# Design review: a minibinder for an amidohydrolase-related domain-containing protein

Target sequence: MYSVDAVWDGSAFRGPATYEVDGDILREVRRDGDPRTSASAPAPIHLGGTLIPRLTDHHTHLGLTDQRALFTEGITDAVDLGWIPDVASTWLTDDLDRPAVAIAGALLTSPGGYPVNAGWGPPGSSAELTGPVDARNAVREQVMLGASRIKVALNTEAGGTVDDSTLAAIVEEAASSGVPVTVHAQGEGQVARAIAAGAAQLAHAPFTERIGDADLLRAVAAGMSWVSTLDIHGWGQPTAAFAVAQDNLRRFAAAGGSVLYGTDLGNGPLAVGVNRRELEAIAGCGLDGAALVASIASAPASTWVIGPRFALVPTAPPSDPADLPAWLATATGRTVATLPTSPAVSTSPAVPTSPTLPMSPTVPLSPEEHA

Starting binder sequence: SEAEELKEEAREEYKEKMEELYLMVKEVLAAGGDDMLENLEKISKLFDKAFQDYDARYIKVVMEYEPENADFFALTA

Backbone model:
Amino acid sequence: MYSVDAVWDGSAFRGPATYEVDGDILREVRRDGDPRTSASAPAPIHLGGTLIPRLTDHHTHLGLTDQRALFTEGITDAVDLGWIPDVASTWLTDDLDRPAVAIAGALLTSPGGYPVNAGWGPPGSSAELTGPVDARNAVREQVMLGASRIKVALNTEAGGTVDDSTLAAIVEEAASSGVPVTVHAQGEGQVARAIAAGAAQLAHAPFTERIGDADLLRAVAAGMSWVSTLDIHGWGQPTAAFAVAQDNLRRFAAAGGSVLYGTDLGNGPLAVGVNRRELEAIAGCGLDGAALVASIASAPASTWVIGPRFALVPTAPPSDPADLPAWLATATGRTVATLPTSPAVSTSPAVPTSPTLPMSPTVPLSPEEHA
Amino acid sequence: SEAEELKEEAREEYKEKMEELYLMVKEVLAAGGDDMLENLEKISKLFDKAFQDYDARYIKVVMEYEPENADFFALTA
């Protein structure tokens, strides 16, 4: 059995808590009437720190990164938003030493559109669509390979885009298949097109134009989510694109929009793992305490059953919310197999201490990020 | 310009490398077998290396020919 000082429940930190191992998963041990809390049971190994059931990067290109290092560095779940479909589908296996992966398969675009001629993607990573018929076929093909979302490029700064009838066909067919559409929208008017078509998500906080209030409110009313990816706009240096993206995301969040942590990892010199600068940028958009944590730890979770992958932060949640980005960046991805098996690694005693930690999401410490 | 020519040369070499790696992917997928996932992981490291090399060349051109843009290490569009 293992004990921790805190656990993230999807909206707040609670604890302490005790878990027993059941194969690859952790089951929470309740106090009263539970035979696992009997006086004859072995004392739990005290891990200390905080369990987070899932830390998710909602925008990656896993063909351009070390997936095992990504898990070790704290990301338990990763969404790949465009790669060679037959390669990406192989990442859906039960390999526990890398993140649980969700894929989009090929990135859907127009002939010669982004990223075909001007981008990072290898041959085979894009589907070039000429109209509604091949758009519906391409959506079905990705879903048949195991895609749980569809990725579309609307980038007028790097070639043409699919027209509105083709975009509508993508969204309609994805809905018929029960999967959301995520749009990379770049260039004047492209965010408005994604909103009007009923896209479920933007792959980036918009960075090429200020989004008008009417479109912002339409995105919120539609329940659209925006994946942040702010750090790609300068890697800690001030840029015009960063300022535009942060302003748009701040206004979207203030209107009640759903903000998700993502990095676009694989494109550019981004740290592998939980990106501290990305979290600091999201915090700068007005997401405080629990809202910041929920952007990356957004899995709705019963904390009764955790695994087979989970994140462990080695310390208790910080009391100052300004310290959350650095603190989250100290997370490591774990499985039952990677947990200590000897009480000699416990600080003592092997039972959880009374919480010295707030049960509130207003927490503050700055952990180191691993590159 | 010289800067645009150097960026285009870097892009063309990157594209040729991507085509080479994609052919290797197709061969590994067609062969299948117990080593398929391990071989795809090796090719993934080659994709990552090729992209890092391209990005470093692009940044070098910006630093040398376009110092006013040195604060913009944005992804290639």

The site on this amidohydrolase-related protein consists mostly of loops. The 77-residue binder covers it with two helices, followed by a C-terminal tail. Helix 1 lies along target Trp120, Pro122, Pro123 and Ile84, while helix 2 runs from target Thr90 past Leu64 to Asn267. Every structure and outcome here is a computed prediction, and binding has not been measured.

Each round edits the incumbent, the best design so far.

## The two helices

Round 1 combines Y22I, L29N and F51S, and comes out far behind in the prediction. In the starting binder, Tyr22 rests on target Ile84, Pro123 and Gly124, Leu29 grazes target Asp86, and Phe51 sits among target Leu64, Trp120, Gly266 and Asn267. The variant cannot be placed reliably on the target. Removing an aromatic ring from each helix plausibly costs packing, but no single edit can be blamed.

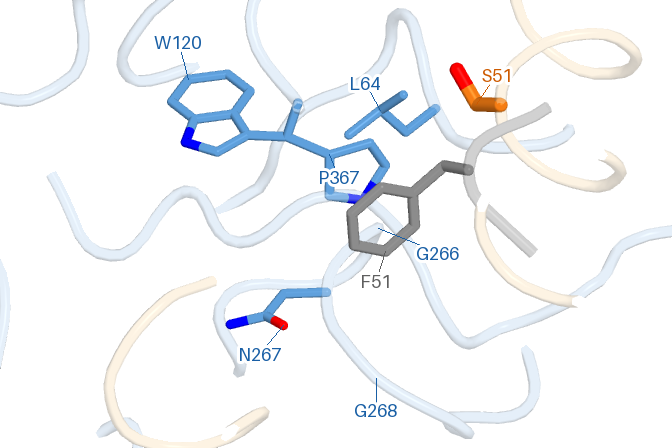
F51S near target Leu64, Trp120 and Asn267, with the old side chain gray, the new one orange and target residues blue. These views use one predicted model apiece and draw its polar contacts as dashes; the text follows the consensus of the predictions, so the two can differ.

Round 2, D48M, is predicted to boost binding greatly. On helix 2, binder Asp48 meets only target Leu64, whereas Met48 extends along Leu64, Thr65 and Asp66. A flexible, nonpolar side chain probably covers this loop better, and it removes a negative charge from the neighborhood of target Asp66. Binder Leu75 also gains contact with target Trp120. D48M is carried forward.

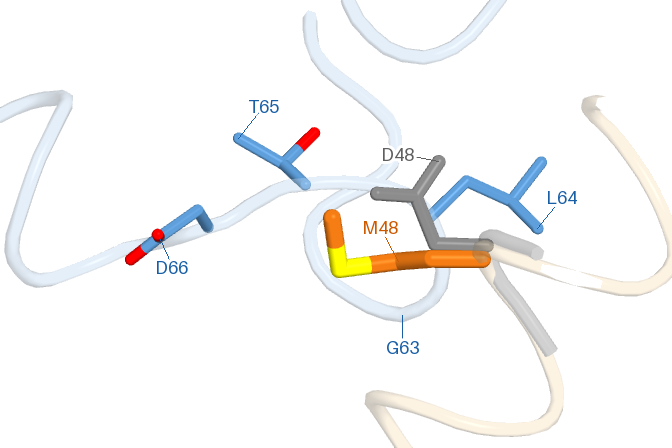
D48M beside target Gly63, Leu64, Thr65 and Asp66.

Round 3 makes L40H on helix 2 and falls far behind the incumbent in the prediction. Histidine touches target Thr90 as leucine does, but binder Ser44 loses its hydrogen bond to the backbone of target Gly63. A rigid, polar ring may fit poorly enough to disturb the next helical turn.

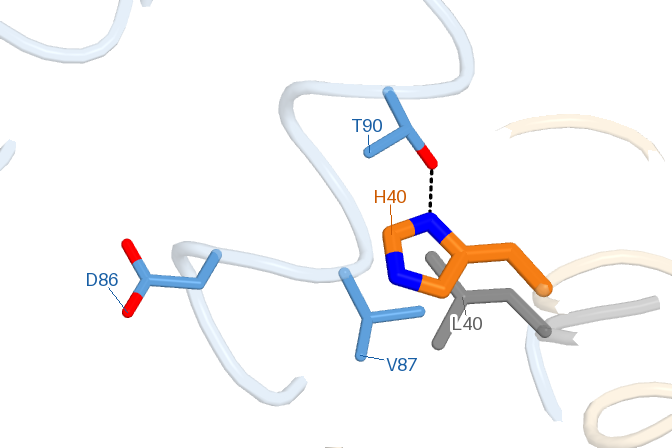
L40H with target Asp86, Val87 and Thr90.

## The C-terminal tail

Round 4, L75F, leaves predicted binding about the same. Either side chain lies against target Gly119 and Trp120, and in the variant binder Phe51 loses contact with that tryptophan. The larger ring finds no new partner, and the binder keeps Leu75.

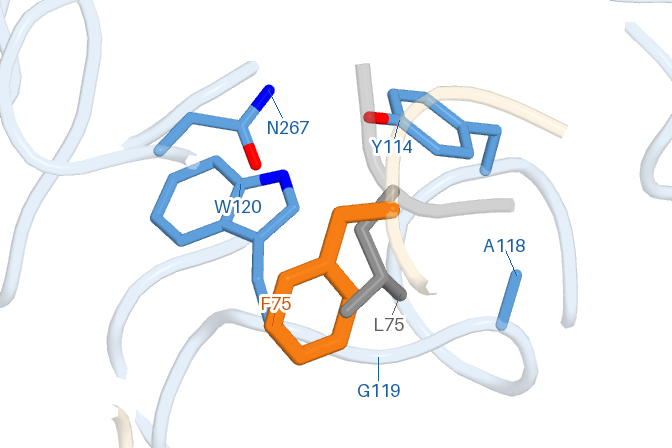
L75F near target Tyr114, Gly119 and Trp120.

Round 5 brings together K15S, A70Y and A77Y, and is predicted to diminish binding sharply. Binder Lys15 and Ala70 only brush target Asn117 and Thr239, respectively, and their replacements hold no stable contact. The binder's terminal Ala77 nestles against target His61 and Trp120, while its backbone hydrogen-bonds to Tyr114, Lys151, His184 and Asp264.

Tyrosine there adds packing against target Asp264 and Asn267, but the bonds to Tyr114 and His184 disappear and the binder shifts. The ring may be too large for this pocket, although the round does not isolate it.

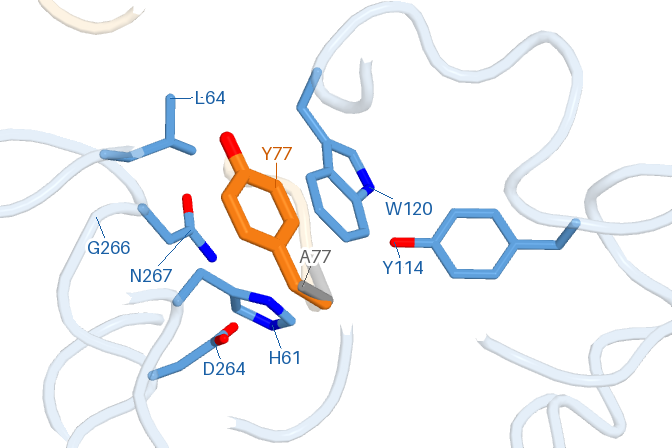
A77Y among target His61, Tyr114, Trp120, Asp264 and Asn267.

## The Thr90 patch and the edges of the site

In round 6, L40F comes out behind in the prediction. Phenylalanine keeps leucine's contact with target Thr90 and adds Val87, yet the distant binder residues Phe73 and Leu75 lose target Trp235 and Trp120, respectively. Together with L40H, this suggests that rings suit position 40 poorly, whether polar or not.

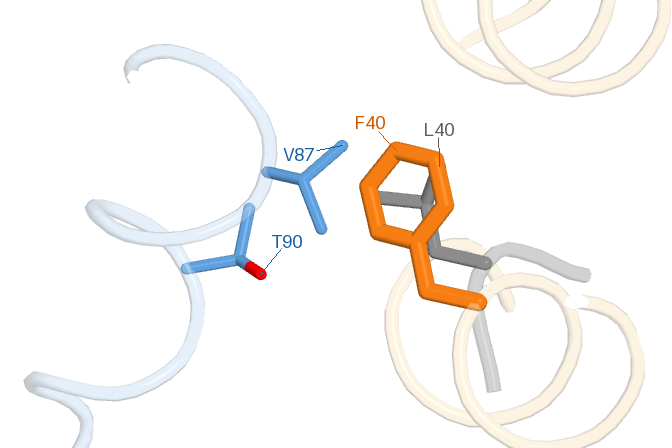
L40F against target Val87 and Thr90.

Round 7, F72M, finishes about level in the prediction and is not kept. In the tail, binder Phe72 skims target Gln237, and methionine finds no lasting partner. The binder shifts and loses the same tail contacts as in round 6, while its Ile59 reaches target Leu365. Those tail losses therefore do not always bring a penalty.

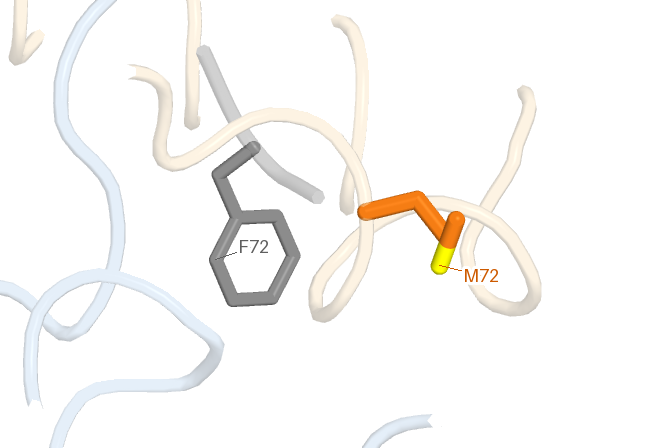
F72M with the old binder overlaid on the new pose and no target residue near enough to draw.

Round 8 combines Y22F, L37Y and F72N, which together are predicted to diminish binding. Binder Phe22 retains tyrosine's contacts with target Ile84, Pro123 and Gly124. Binder Tyr37 stays on target Thr90 and adds a hydrogen bond to Thr93, while binder Asn72 makes no consistent contact. Binder Met48 loses target Asp66, but the contacts do not clearly explain the decline.

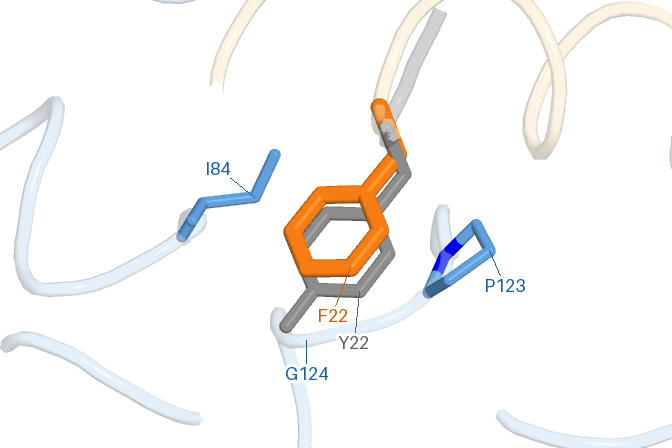
Y22F beside target Ile84, Pro123 and Gly124.

## The terminal pocket and its approach

Round 9 introduces L40M, F73S and A77V, and comes out ahead in the prediction. Binder Met40 contacts target Val87 in place of Thr90, perhaps bending where the rings could not. Binder position 73 trades target Trp235 and Pro269 for Phe207. Binder Val77 keeps target His61 and Trp120 and adds packing on Leu107 and Tyr114, with a backbone hydrogen bond switching from Tyr114 to His204.

Valine may fill the pocket without crowding out the backbone. Binder Asp55 also gains a hydrogen bond to the backbone of target Gly268. All three edits are carried forward, and the credit belongs to the set.

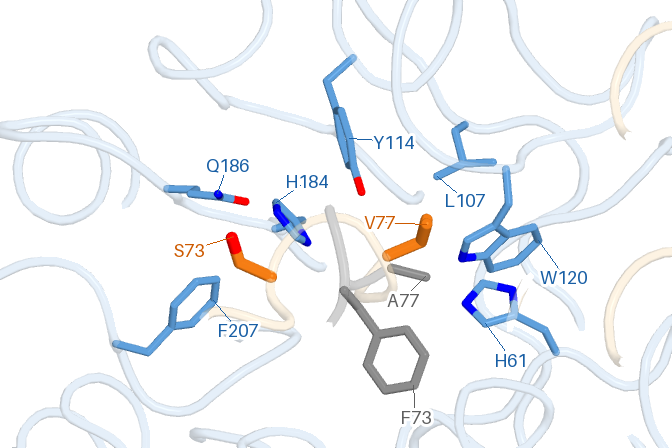
A77V and F73S with target His61, Leu107, Tyr114, Trp120 and Phe207.

Round 10, S73L, is predicted to diminish binding greatly. Binder Ser73 sits against target Phe207, whereas leucine only grazes Trp235. Neighboring tail residues gain contacts, but binder Met40 leaves target Val87 and binder Asp55 loses its new hydrogen bond. A small or polar residue may help the tail and helix 2 seat together, although earlier incumbents accommodate phenylalanine here.

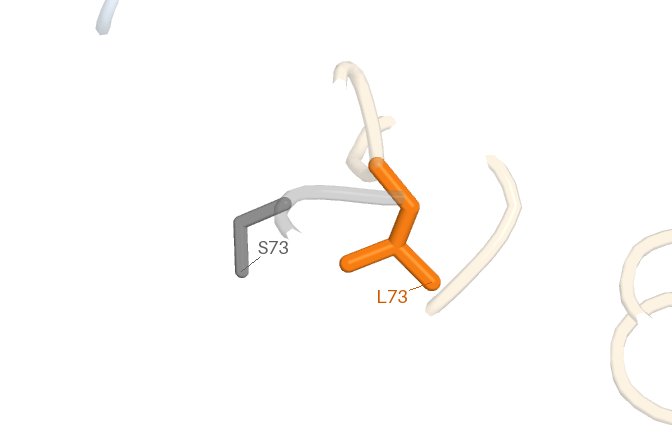
S73L, with the old binder superimposed on the new pose and no target residue within drawing range.

## Along helix 2

With E41Y, round 11 shows essentially no change in predicted binding. Binder Glu41 forms salt bridges with target Arg68 and Arg98, while tyrosine lies against Arg68 and Asp66 and hydrogen-bonds to the latter. Binder Glu38 and Lys45 form new salt bridges to target Arg68 and Asp66, respectively, but binder Ser44 loses its bond to target Gly63. Gains and losses appear to cancel, and Glu41 stays.

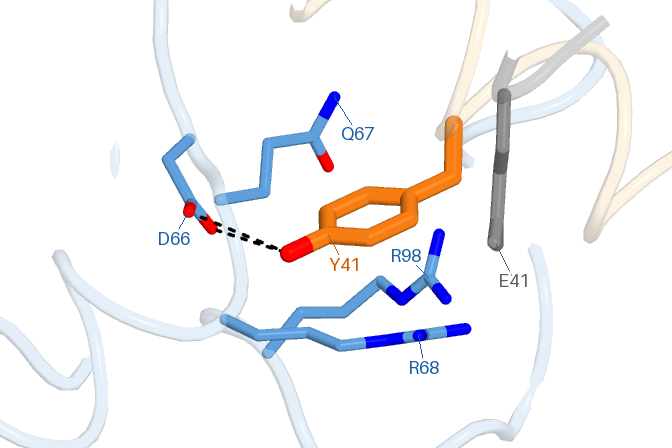
E41Y near target Asp66, Arg68 and Arg98.

Round 12, M63H, lands far behind in the prediction. Binder Met63 scarcely reaches target Gln237 and histidine has no steady partner, so local contacts do not explain so large an effect. As in round 10, binder Met40 and Phe51 lose target Val87 and Gly266, and the hydrogen bond to target Gly268 breaks, suggesting that helix 2 sits less well.

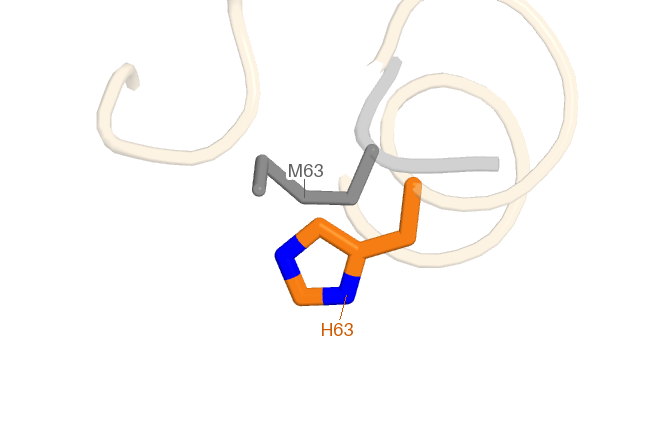
M63H, with the old binder laid over the new pose and no target residue close enough to show.

Round 13 makes F51R and is predicted to boost binding. Arginine gives up phenylalanine's contacts with target Trp120 and Gly266, keeps Leu64 and Asn267, and adds a hydrogen bond to Asn267. Its aliphatic stem and polar tip seem to suit this mixed surface, which the short serine of round 1 may be unable to span. Binder Lys15 also settles against target Gly119. F51R joins the incumbent.

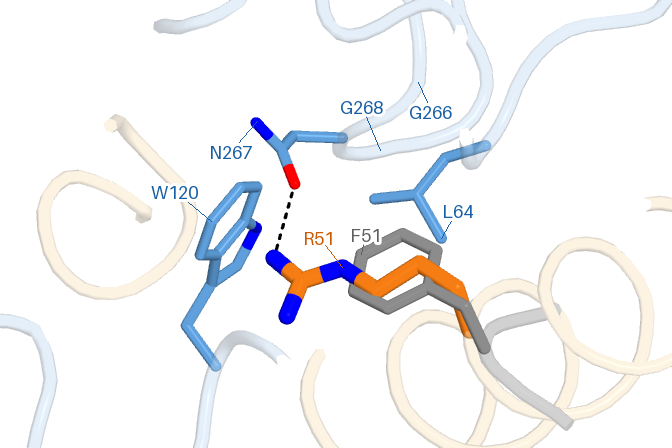
F51R among target Leu64, Trp120, Gly266 and Asn267.

## Helix 1 and the Trp120 loop

Round 14, K15N, roughly ties the incumbent in the prediction. Lysine's packing against target Gly119 gives way to glancing contacts with Asn117, Gly119 and Trp120. Binder Arg11 and Arg51 pick up target Gly119, possibly compensating, while binder Ala74 loses a backbone hydrogen bond to target Tyr114. The binder keeps Lys15.

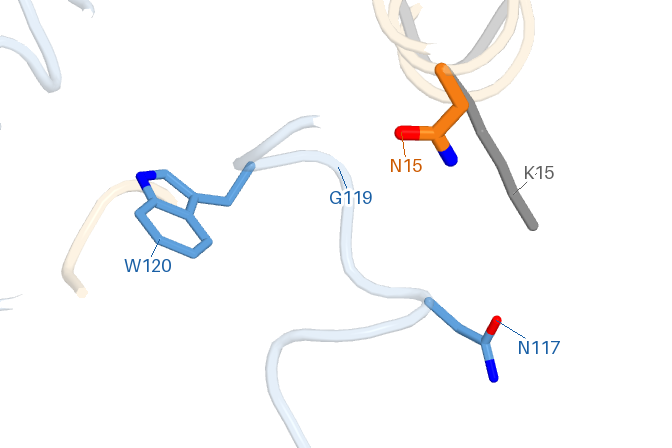
K15N beside target Asn117, Gly119 and Trp120.

## The whole interface

The best design of the series comes from round 13 and carries L40M, D48M, F51R, F73S and A77V. It comes out far ahead of the start in the prediction, with a confidently modelled interface.

Final binder sequence: SEAEELKEEAREEYKEKMEELYLMVKEVLAAGGDDMLENMEKISKLFMKARQDYDARYIKVVMEYEPENADFSALTV

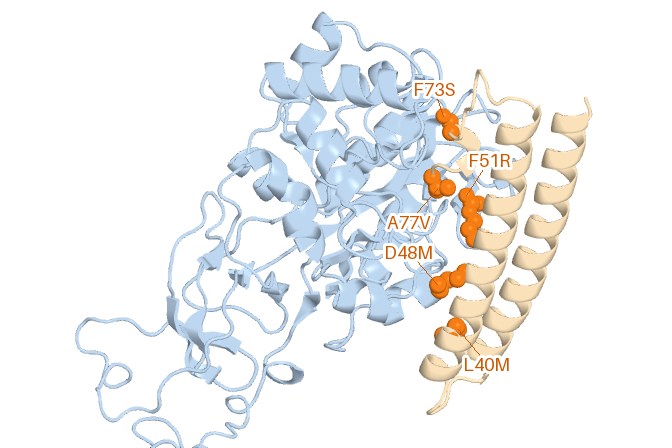
The final complex, with the target pale blue, the binder pale orange and side chains that differ from the start as orange spheres.

On helix 2, the predictions favor methionine over aspartate at binder position 48, along target Leu64 to Asp66, and arginine at 51, where it can both pack and hydrogen-bond. Single edits support both choices. They also favor, as a group, flexible Met40, small Ser73 and compact, nonpolar Val77, whose backbone bonds to target Lys151, His184, His204 and Asp264. Binder Tyr14, Tyr22 and Phe47 supply aromatic packing on target Trp120, Ile84 and Trp83, respectively, though none is tested alone.

Binder positions 15, 41, 72 and 75 tolerate the single edits tried. The predictions disfavor rings at 40, leucine at 73 and histidine at 63. With less certainty, because the edits come in groups, they also disfavor tyrosine at 77 and replacing the rings at 22 and 51 with smaller side chains.